Editing a minibinder against a DUF1579 protein

The target was a DUF1579 domain-containing protein from a Gammaproteobacteria bacterium: MTIKRRGTTSALKRLAYAQLLAIGLSLTHAIHAAPASSAMSGFEPLIGGQWALGSTYQTYTWGPDRQSVFGESFVIQNGEKALGAKGLWYFDPASKTIKGVFVATNMPFTVLHYRSHFEAGTLISQVTSLNNLGTENHYQETIRVTQPDAYLWELTEADPSGNTMKAEFHRAP

The starting design was a 78-residue minibinder: MLDQKFIKVPLKNEDGKYLELFPFSVLLEVKEENGKITYRYQVQAFLKDKNGKTLDLVTAYIEVDENGKIKVLDIKKN

Modelled complex:
């Protein structure tokens, strides 16, 4: 759905043109104030290209209508991409929050569930891992773009000590 | 009181580098030799330099004895 200023034609003609324009606008950009597009806009600095940490790469790409972001983590082995993790974030209109789901290779969990929001440009996620026995573990993950070509990734255990792991990713050429 | 859940494992002959293990290990094998039990795990880890800068994300293969002493068996760089 796009809130466009109406042209100069009758309602019946604008309805037909609106359907054609909506298809065309989905190919160019979104110009509307829908809560979903606003909530996801914080992902924009991460979108496109590849981010690197040593031999590991991460990518973030817009899903349809910019209401979701696909994430991937991978390495290059023998000239080929070897997937490490894959998933997406999406806007949940019921909770008005960003939710996500990720799966990964060689991990003792089936799935990671994300409940996320942006605060001052930082993506803050409450992450629940569900191991292969059904036991839940909880973490906080943050992604903060520090420069146009760098972001800080942090993972914090949900205990009073607040111990963290951190890494800085840089855009790859 | 303050439990360290992100285990740090020094790497011998690596100029102060160490592994910081993720809390997501996969048990590969339980071995018993001479009445002693060791556990072998596969675990993702950050490779860090002596100053704590993260250099890479790697897969570590570790052996843990009954006292919790960790020996790094291998590191697979991605």
């Amino acid at each position: 759905m796009t809130i466009k200023r109406r042209g100069t034609t009758s309602a019946l003609k604008r309805l037909a043109y609106a359907q054609l324009l909506a298809i065309g606008l989905s190919l160019t950009h979104a110009i509307h104030a829908a809560p979903a597009s606003s909530a996801m806009s914080g992902f924009e600095p991460l979108i496109g290209g590849q981010w690197a940490l040593g031999s590991t790469y991460q990518t973030y790409t817009w899903g349809p209508d910019r209401q979701s972001v696909f994430g991937e983590s991978f390495v290059i082995q023998n000239g080929e991409k070897a997937l490490g993790a894959k998933g997406l974030w999406y806007f949940d209109p019921a909770s008005k929050t960003i939710k996500g789901v990720f799966v990964a290779t060689n991990m003792p969990f089936t799935v990671l569930h994300y409940r996320s929001h942006f605060e001052a440009g930082t993506l803050i996620s409450q992450v629940t891992s569900l191991n292969n026995l059904g036991t839940e573990n909880h973490y906080q993950e943050t992604i903060r773009v520090t420069q146009p070509d760098a972001y800080l990734w942090e993972l914090t255990e949900a205990d009073p000590s607040g111990n963290t792991m951190k890494a800085e990713f840089h855009r790859a050429p | 009181m303050l439990d360290q859940k992100f285990i740090k494992v020094p790497l011998k002959n690596e100029d102060g580098k160490y592994l910081e293990l993720f809390p997501f290990s996969v048990l590969l094998e339980v071995k018993e030799e001479n009445g002693k039990i060791t556990y072998r795990y596969q675990v993702q880890a950050f490779l860090k330099d002596k100053n704590g800068k993260t250099l890479d994300l790697v897969t570590a293969y570790i052996e843990v004895d009954e006292n919790g002493k960790i020996k790094v068996l291998d590191i697979k760089k991605n």

The site spanned several target strands and their neighboring loops. Binder Phe22 and Phe46 lay against target Trp153 and Met165, while binder Phe24 met target Met107, Pro108, Phe109 and Tyr139. Binder Lys48 and Asp56 added hydrogen bonds to target Lys166 and Ser55, respectively. All structures here were modeled, and the effects on binding are predictions that no experiment has checked.

The first mutant, Lys5Asp+Pro23Trp, was predicted to bind worse than the start. In the binder's loops, Pro23 had rested on target Tyr139, and Lys5 had grazed target Glu157 and Asp159. The mutant could not be placed reliably, but tryptophan may have been too bulky, or aspartate repelled by the nearby acids.

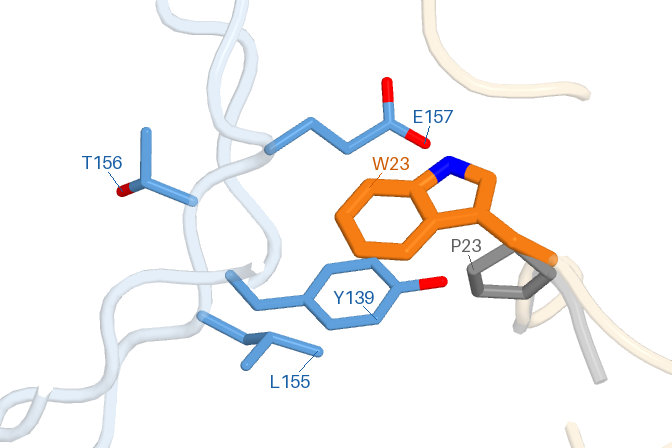
Pro23Trp overlaid on the earlier pose, with the old side chain gray, the new one orange, and target Tyr139, Leu155 and Glu157 blue. These views use one predicted model apiece and draw its polar contacts as dashes; the discussion ignores those that don't recur across predictions.

Glu20Ser+Leu55Arg left predicted binding about the same. The short serine on the binder's second strand gave up most of its contact with target Met165, and arginine only skimmed target Leu53 and Gly54. Neither edit was kept.

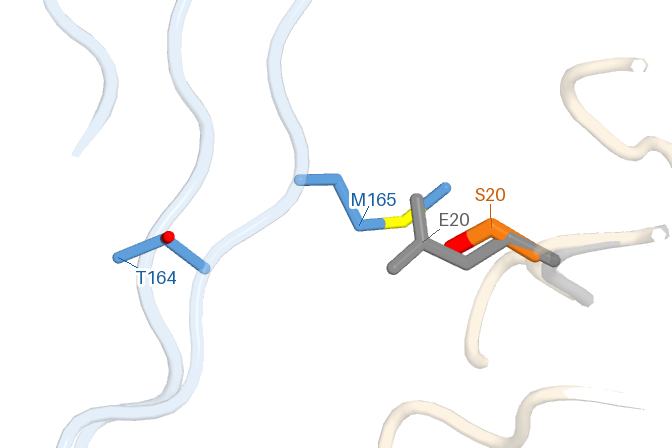
Glu20Ser beside target Thr164 and Met165.

Gln4Ser+Glu20Leu also had a neutral predicted effect and was set aside. The pose shifted, with leucine lying on target Met165 as glutamate had, and serine brushing target Asn137, Tyr139 and Glu157. A greasier side chain at binder position 20 brought no evident advantage.

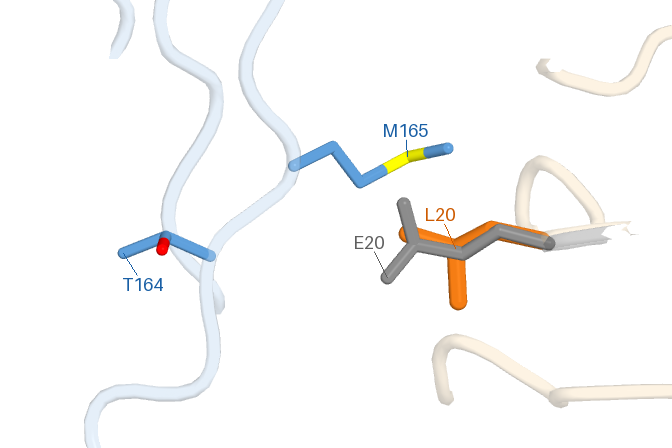
Glu20Leu beside target Thr164 and Met165.

For Lys5Glu+Phe22Tyr+Gln44Ile, the predicted effect was strongly negative. Binder Phe22 had sat against target Trp153 and Met165, and binder Gln44 against target Met107. Burying a tyrosine hydroxyl could be costly, as could putting glutamate near target Glu157, but without a trustworthy pose the cause stayed open.

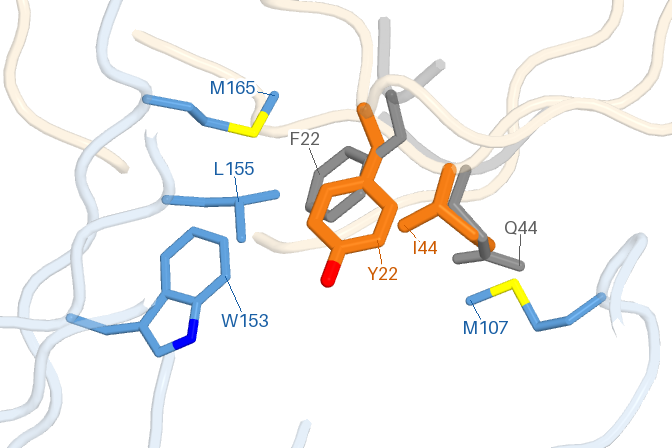
Phe22Tyr and Gln44Ile with target Met107, Trp153 and Met165.

Phe22Met+Asp56Glu+Asn78Met was predicted to bind about as well as the start and was not kept. Binder Met22 preserved the contacts with target Trp153 and Met165, and the terminal methionine settled on target Val75. Glutamate held one hydrogen bond to the backbone of target Ser55 but lost the bond to its side chain, so gains and losses may have canceled.

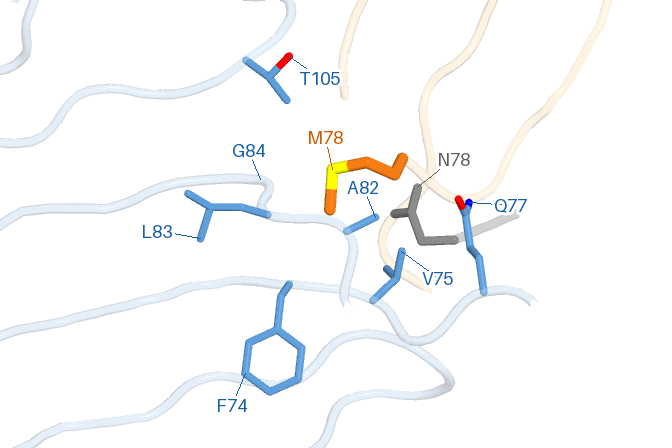
Asn78Met near target Phe74, Val75 and Gln77, with the old binder overlaid on the new pose.

Val26Leu+Leu55Tyr+Leu57Asp had a negative predicted effect. Binder Val26 had contacted target Met107 and Pro108, and binder Leu57 had leaned on target Thr56. No dependable pose emerged. Aspartate may have put a charge where nonpolar packing was needed, though the other two edits also added bulk.

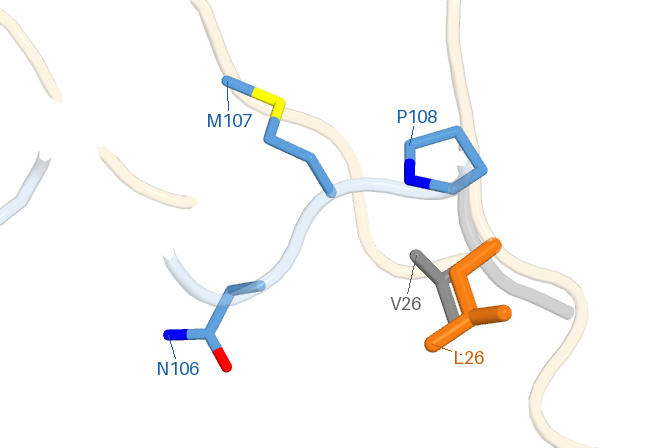
Val26Leu overlaid on the earlier pose, beside target Asn106, Met107 and Pro108.

Pro23Ile+Phe24Tyr+Ser25Pro was predicted to bind far worse. This stretch, leading into the binder's third strand, had covered target Met107 through Phe109 and Tyr139, and its new position was uncertain. Moving proline into a strand removes a backbone hydrogen bond donor and may have distorted it, while tyrosine brought a hydroxyl to a largely nonpolar patch.

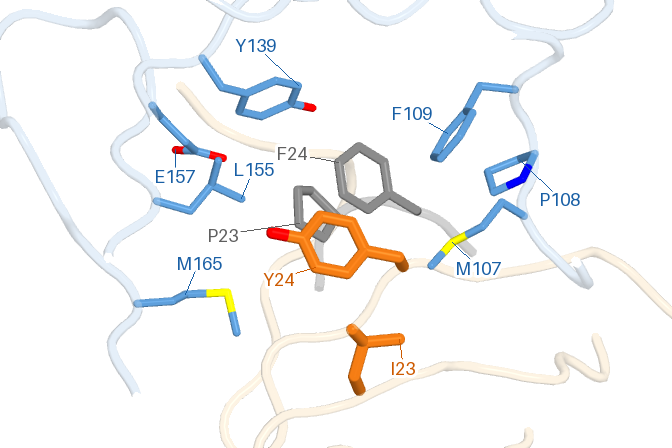
Phe24Tyr and Pro23Ile overlaid on the earlier pose, with target Met107, Pro108, Phe109 and Tyr139.

With Phe22Val+Pro23Glu, the predicted effect was negative. Glutamate formed hydrogen bonds to target Ser129, Asn137 and Tyr139, but the binder shifted. Valine did not reach target Trp153, and binder Phe24 left target Met107, Pro108 and Phe109. The new polar contacts apparently could not repay the lost hydrophobic packing.

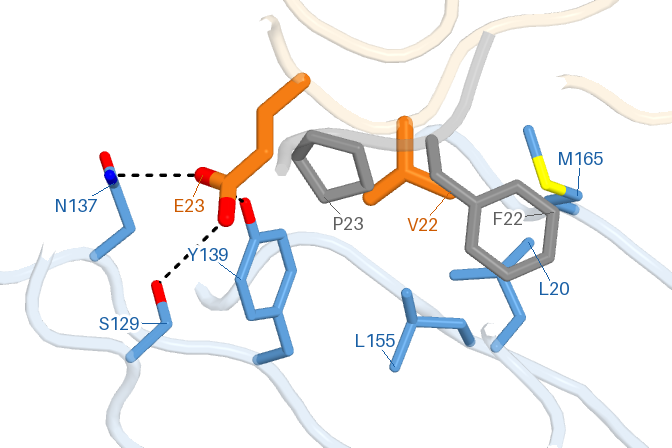
Phe22Val and Pro23Glu near target Ser129, Asn137, Tyr139 and Met165, with the old binder overlaid on the new pose.

Glu20His+Phe22Met was predicted to bind better and became the best design so far. Both new side chains stayed on target Met165, methionine also met target Trp153, and binder Pro23 gained contact with target Leu155. Flexible methionine may have let the loop settle, but it had also appeared in a neutral mutant, and such similar contacts did not clearly explain the gain.

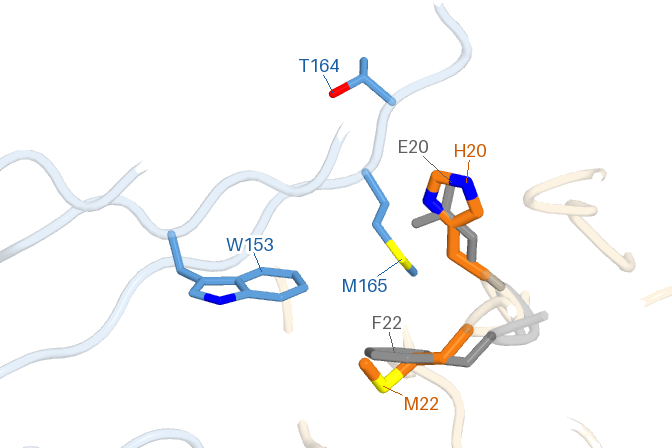
Phe22Met and Glu20His with target Trp153, Thr164 and Met165.

Ser25Asn+Gln42Met+Asn78Met had a positive predicted effect, and all three edits were carried forward. Where the polar originals had made only glancing contact, binder Met42 lay against target Asn106 and binder Met78 against target Thr56, Phe74 and Val75. Binder Asn25, like serine, just grazed target Pro108. The long nonpolar side chains plausibly widened the interface, although no edit was tested alone.

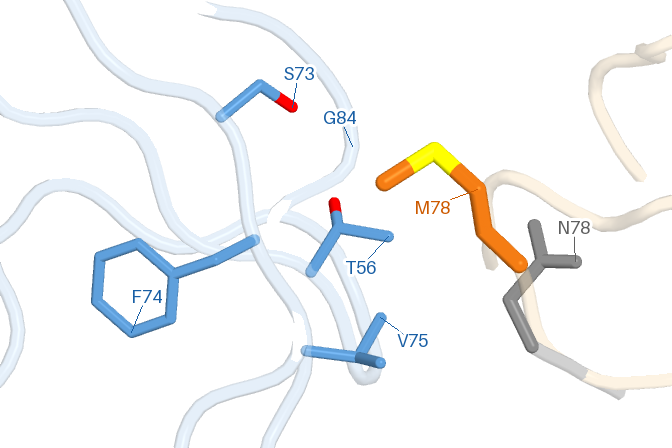
Asn78Met among target Thr56, Ser73, Phe74 and Val75.

Val26Thr+Asp56Glu+Val64Ala made little predicted difference against the best design so far and was dropped. Threonine loosened the contact with target Met107 and Pro108, while glutamate reproduced aspartate's hydrogen bonds to target Ser55. Binder position 64 had no consistent target contact before or after.

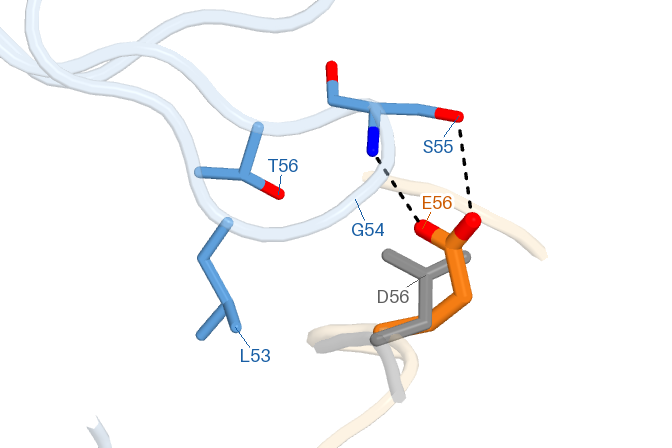
Asp56Glu with target Gly54, Ser55 and Thr56.

Val26Thr+Asp56Glu was likewise neutral in the prediction and was not kept. Threonine again touched the target only lightly, and glutamate still bonded to target Ser55. Leaving out Val64Ala changed little, which suggested that it had not been masking a benefit.

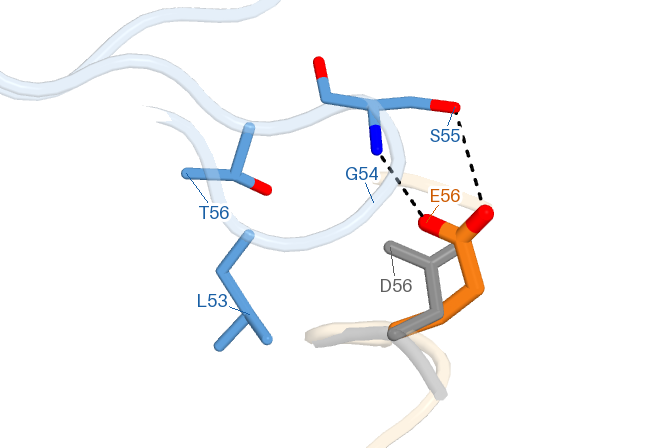
Asp56Glu beside target Leu53 through Thr56.

His20Glu+Met22Asn was predicted to bind far worse. Asparagine stayed on target Met165 but lost target Trp153, and as the pose moved, binder Phe6 came off target Leu155 and Glu157. Since the starting design had tolerated glutamate at position 20, the short, polar asparagine on a hydrophobic patch was the likelier cause.

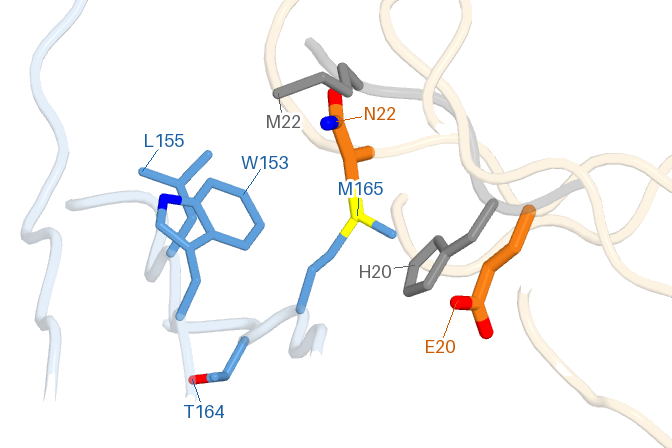
Met22Asn and His20Glu with target Trp153, Leu155 and Met165.

The predicted effect of Val26Thr+Gln44Leu+Leu57Ile was positive, making it the best design so far. Threonine now lay against target Pro108, Asn131 and Asn132, and leucine met target Pro108 and Phe109 in place of Met107. Isoleucine reached target Leu53 and Trp153, and its backbone bonded to target Thr56. Binder Phe24 traded target Met107 and Pro108 for Leu112 and Ser129. Val26Thr had appeared in two neutral mutants, so the gain probably depended on one or both of its nonpolar partners.

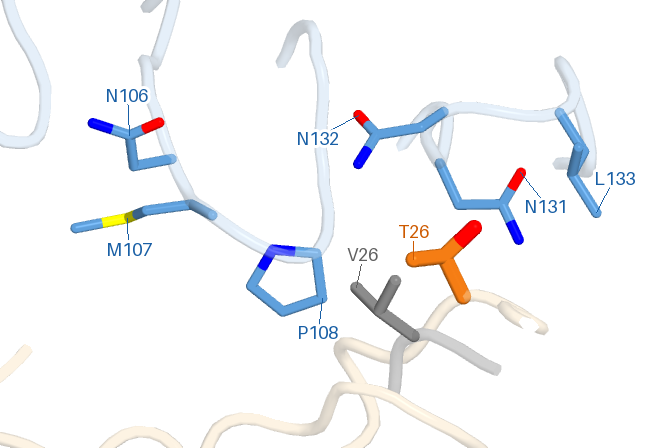
Val26Thr among target Pro108, Asn131, Asn132 and Leu133.

Phe6Leu+Pro23Ala had a strongly negative predicted effect. Binder Phe6 had spanned target Leu155 through Glu157 and Asn163 through Met165, whereas leucine reached only Asn163. Alanine gave up proline's packing on target Tyr139 for a backbone hydrogen bond to target Glu157. The pose shifted and binder Met22 left target Trp153, suggesting that one or both rings had helped seat the binder.

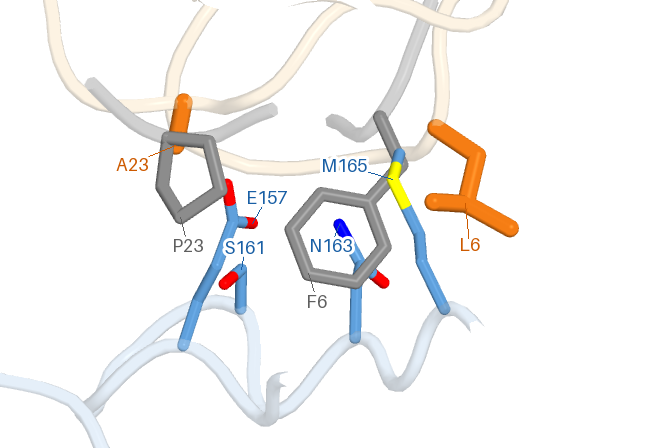
Phe6Leu and Pro23Ala near target Glu157, Asn163 and Met165, with the old binder overlaid on the new pose.

Leu2Pro+Thr54Ala was predicted to bind better, and both edits were kept. Binder position 2 had no lasting target contact either way. Alanine retained the loop's packing on target Leu53 and Ala167 but lost threonine's hydrogen bond to the backbone of target Lys166. Elsewhere, binder Thr26 gained a bond to the backbone of target Pro108 and binder Phe46 returned to target Leu53, while binder Met22 slipped off target Trp153. These mixed changes offered no clear explanation.

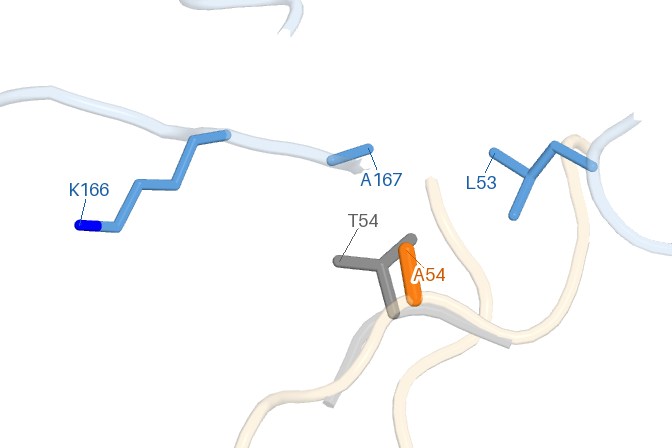
Thr54Ala with target Leu53, Lys166 and Ala167.

That mutant was the best design overall, with a confidently modeled interface and far better predicted binding than the start: MPDQKFIKVPLKNEDGKYLHLMPFNTLLEVKEENGKITYRYMVLAFLKDKNGKALDIVTAYIEVDENGKIKVLDIKKM

It carried Leu2Pro+Glu20His+Phe22Met+Ser25Asn+Val26Thr+Gln42Met+Gln44Leu+Thr54Ala+Leu57Ile+Asn78Met.

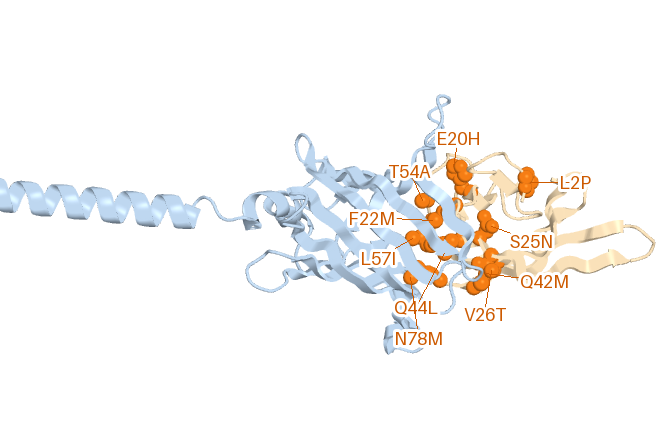
The final complex, with the target pale blue, the binder pale orange, and side chains that differ from the start as orange spheres.

The predictions favored a broad, mostly nonpolar binder face built around rings: Phe6 across target Leu155 and Met165, Pro23 on target Tyr139, Phe24 on target Phe109 and Leu112, and the never-edited Phe46 on target Leu53 and Trp153. Binder position 22 suited methionine or phenylalanine beside target Met165. Designs improved through combinations that put Met42 and Leu44 by the target's Met107 and Pro108, Ile57 on target Leu53, and Met78 on target Phe74 and Val75.

Polar side chains fitted where they had partners, with binder Thr26 and Lys48 bonding to the target backbone and an acid at binder position 56 bonding to target Ser55. Binder position 20 was permissive, and alanine sufficed at 54. Although edits always came in groups, the predictions argued against replacing binder Pro23, shrinking Phe6, putting a short or polar side chain at 22 or a charge at 57, and trading hydrophobic packing for extra hydrogen bonds.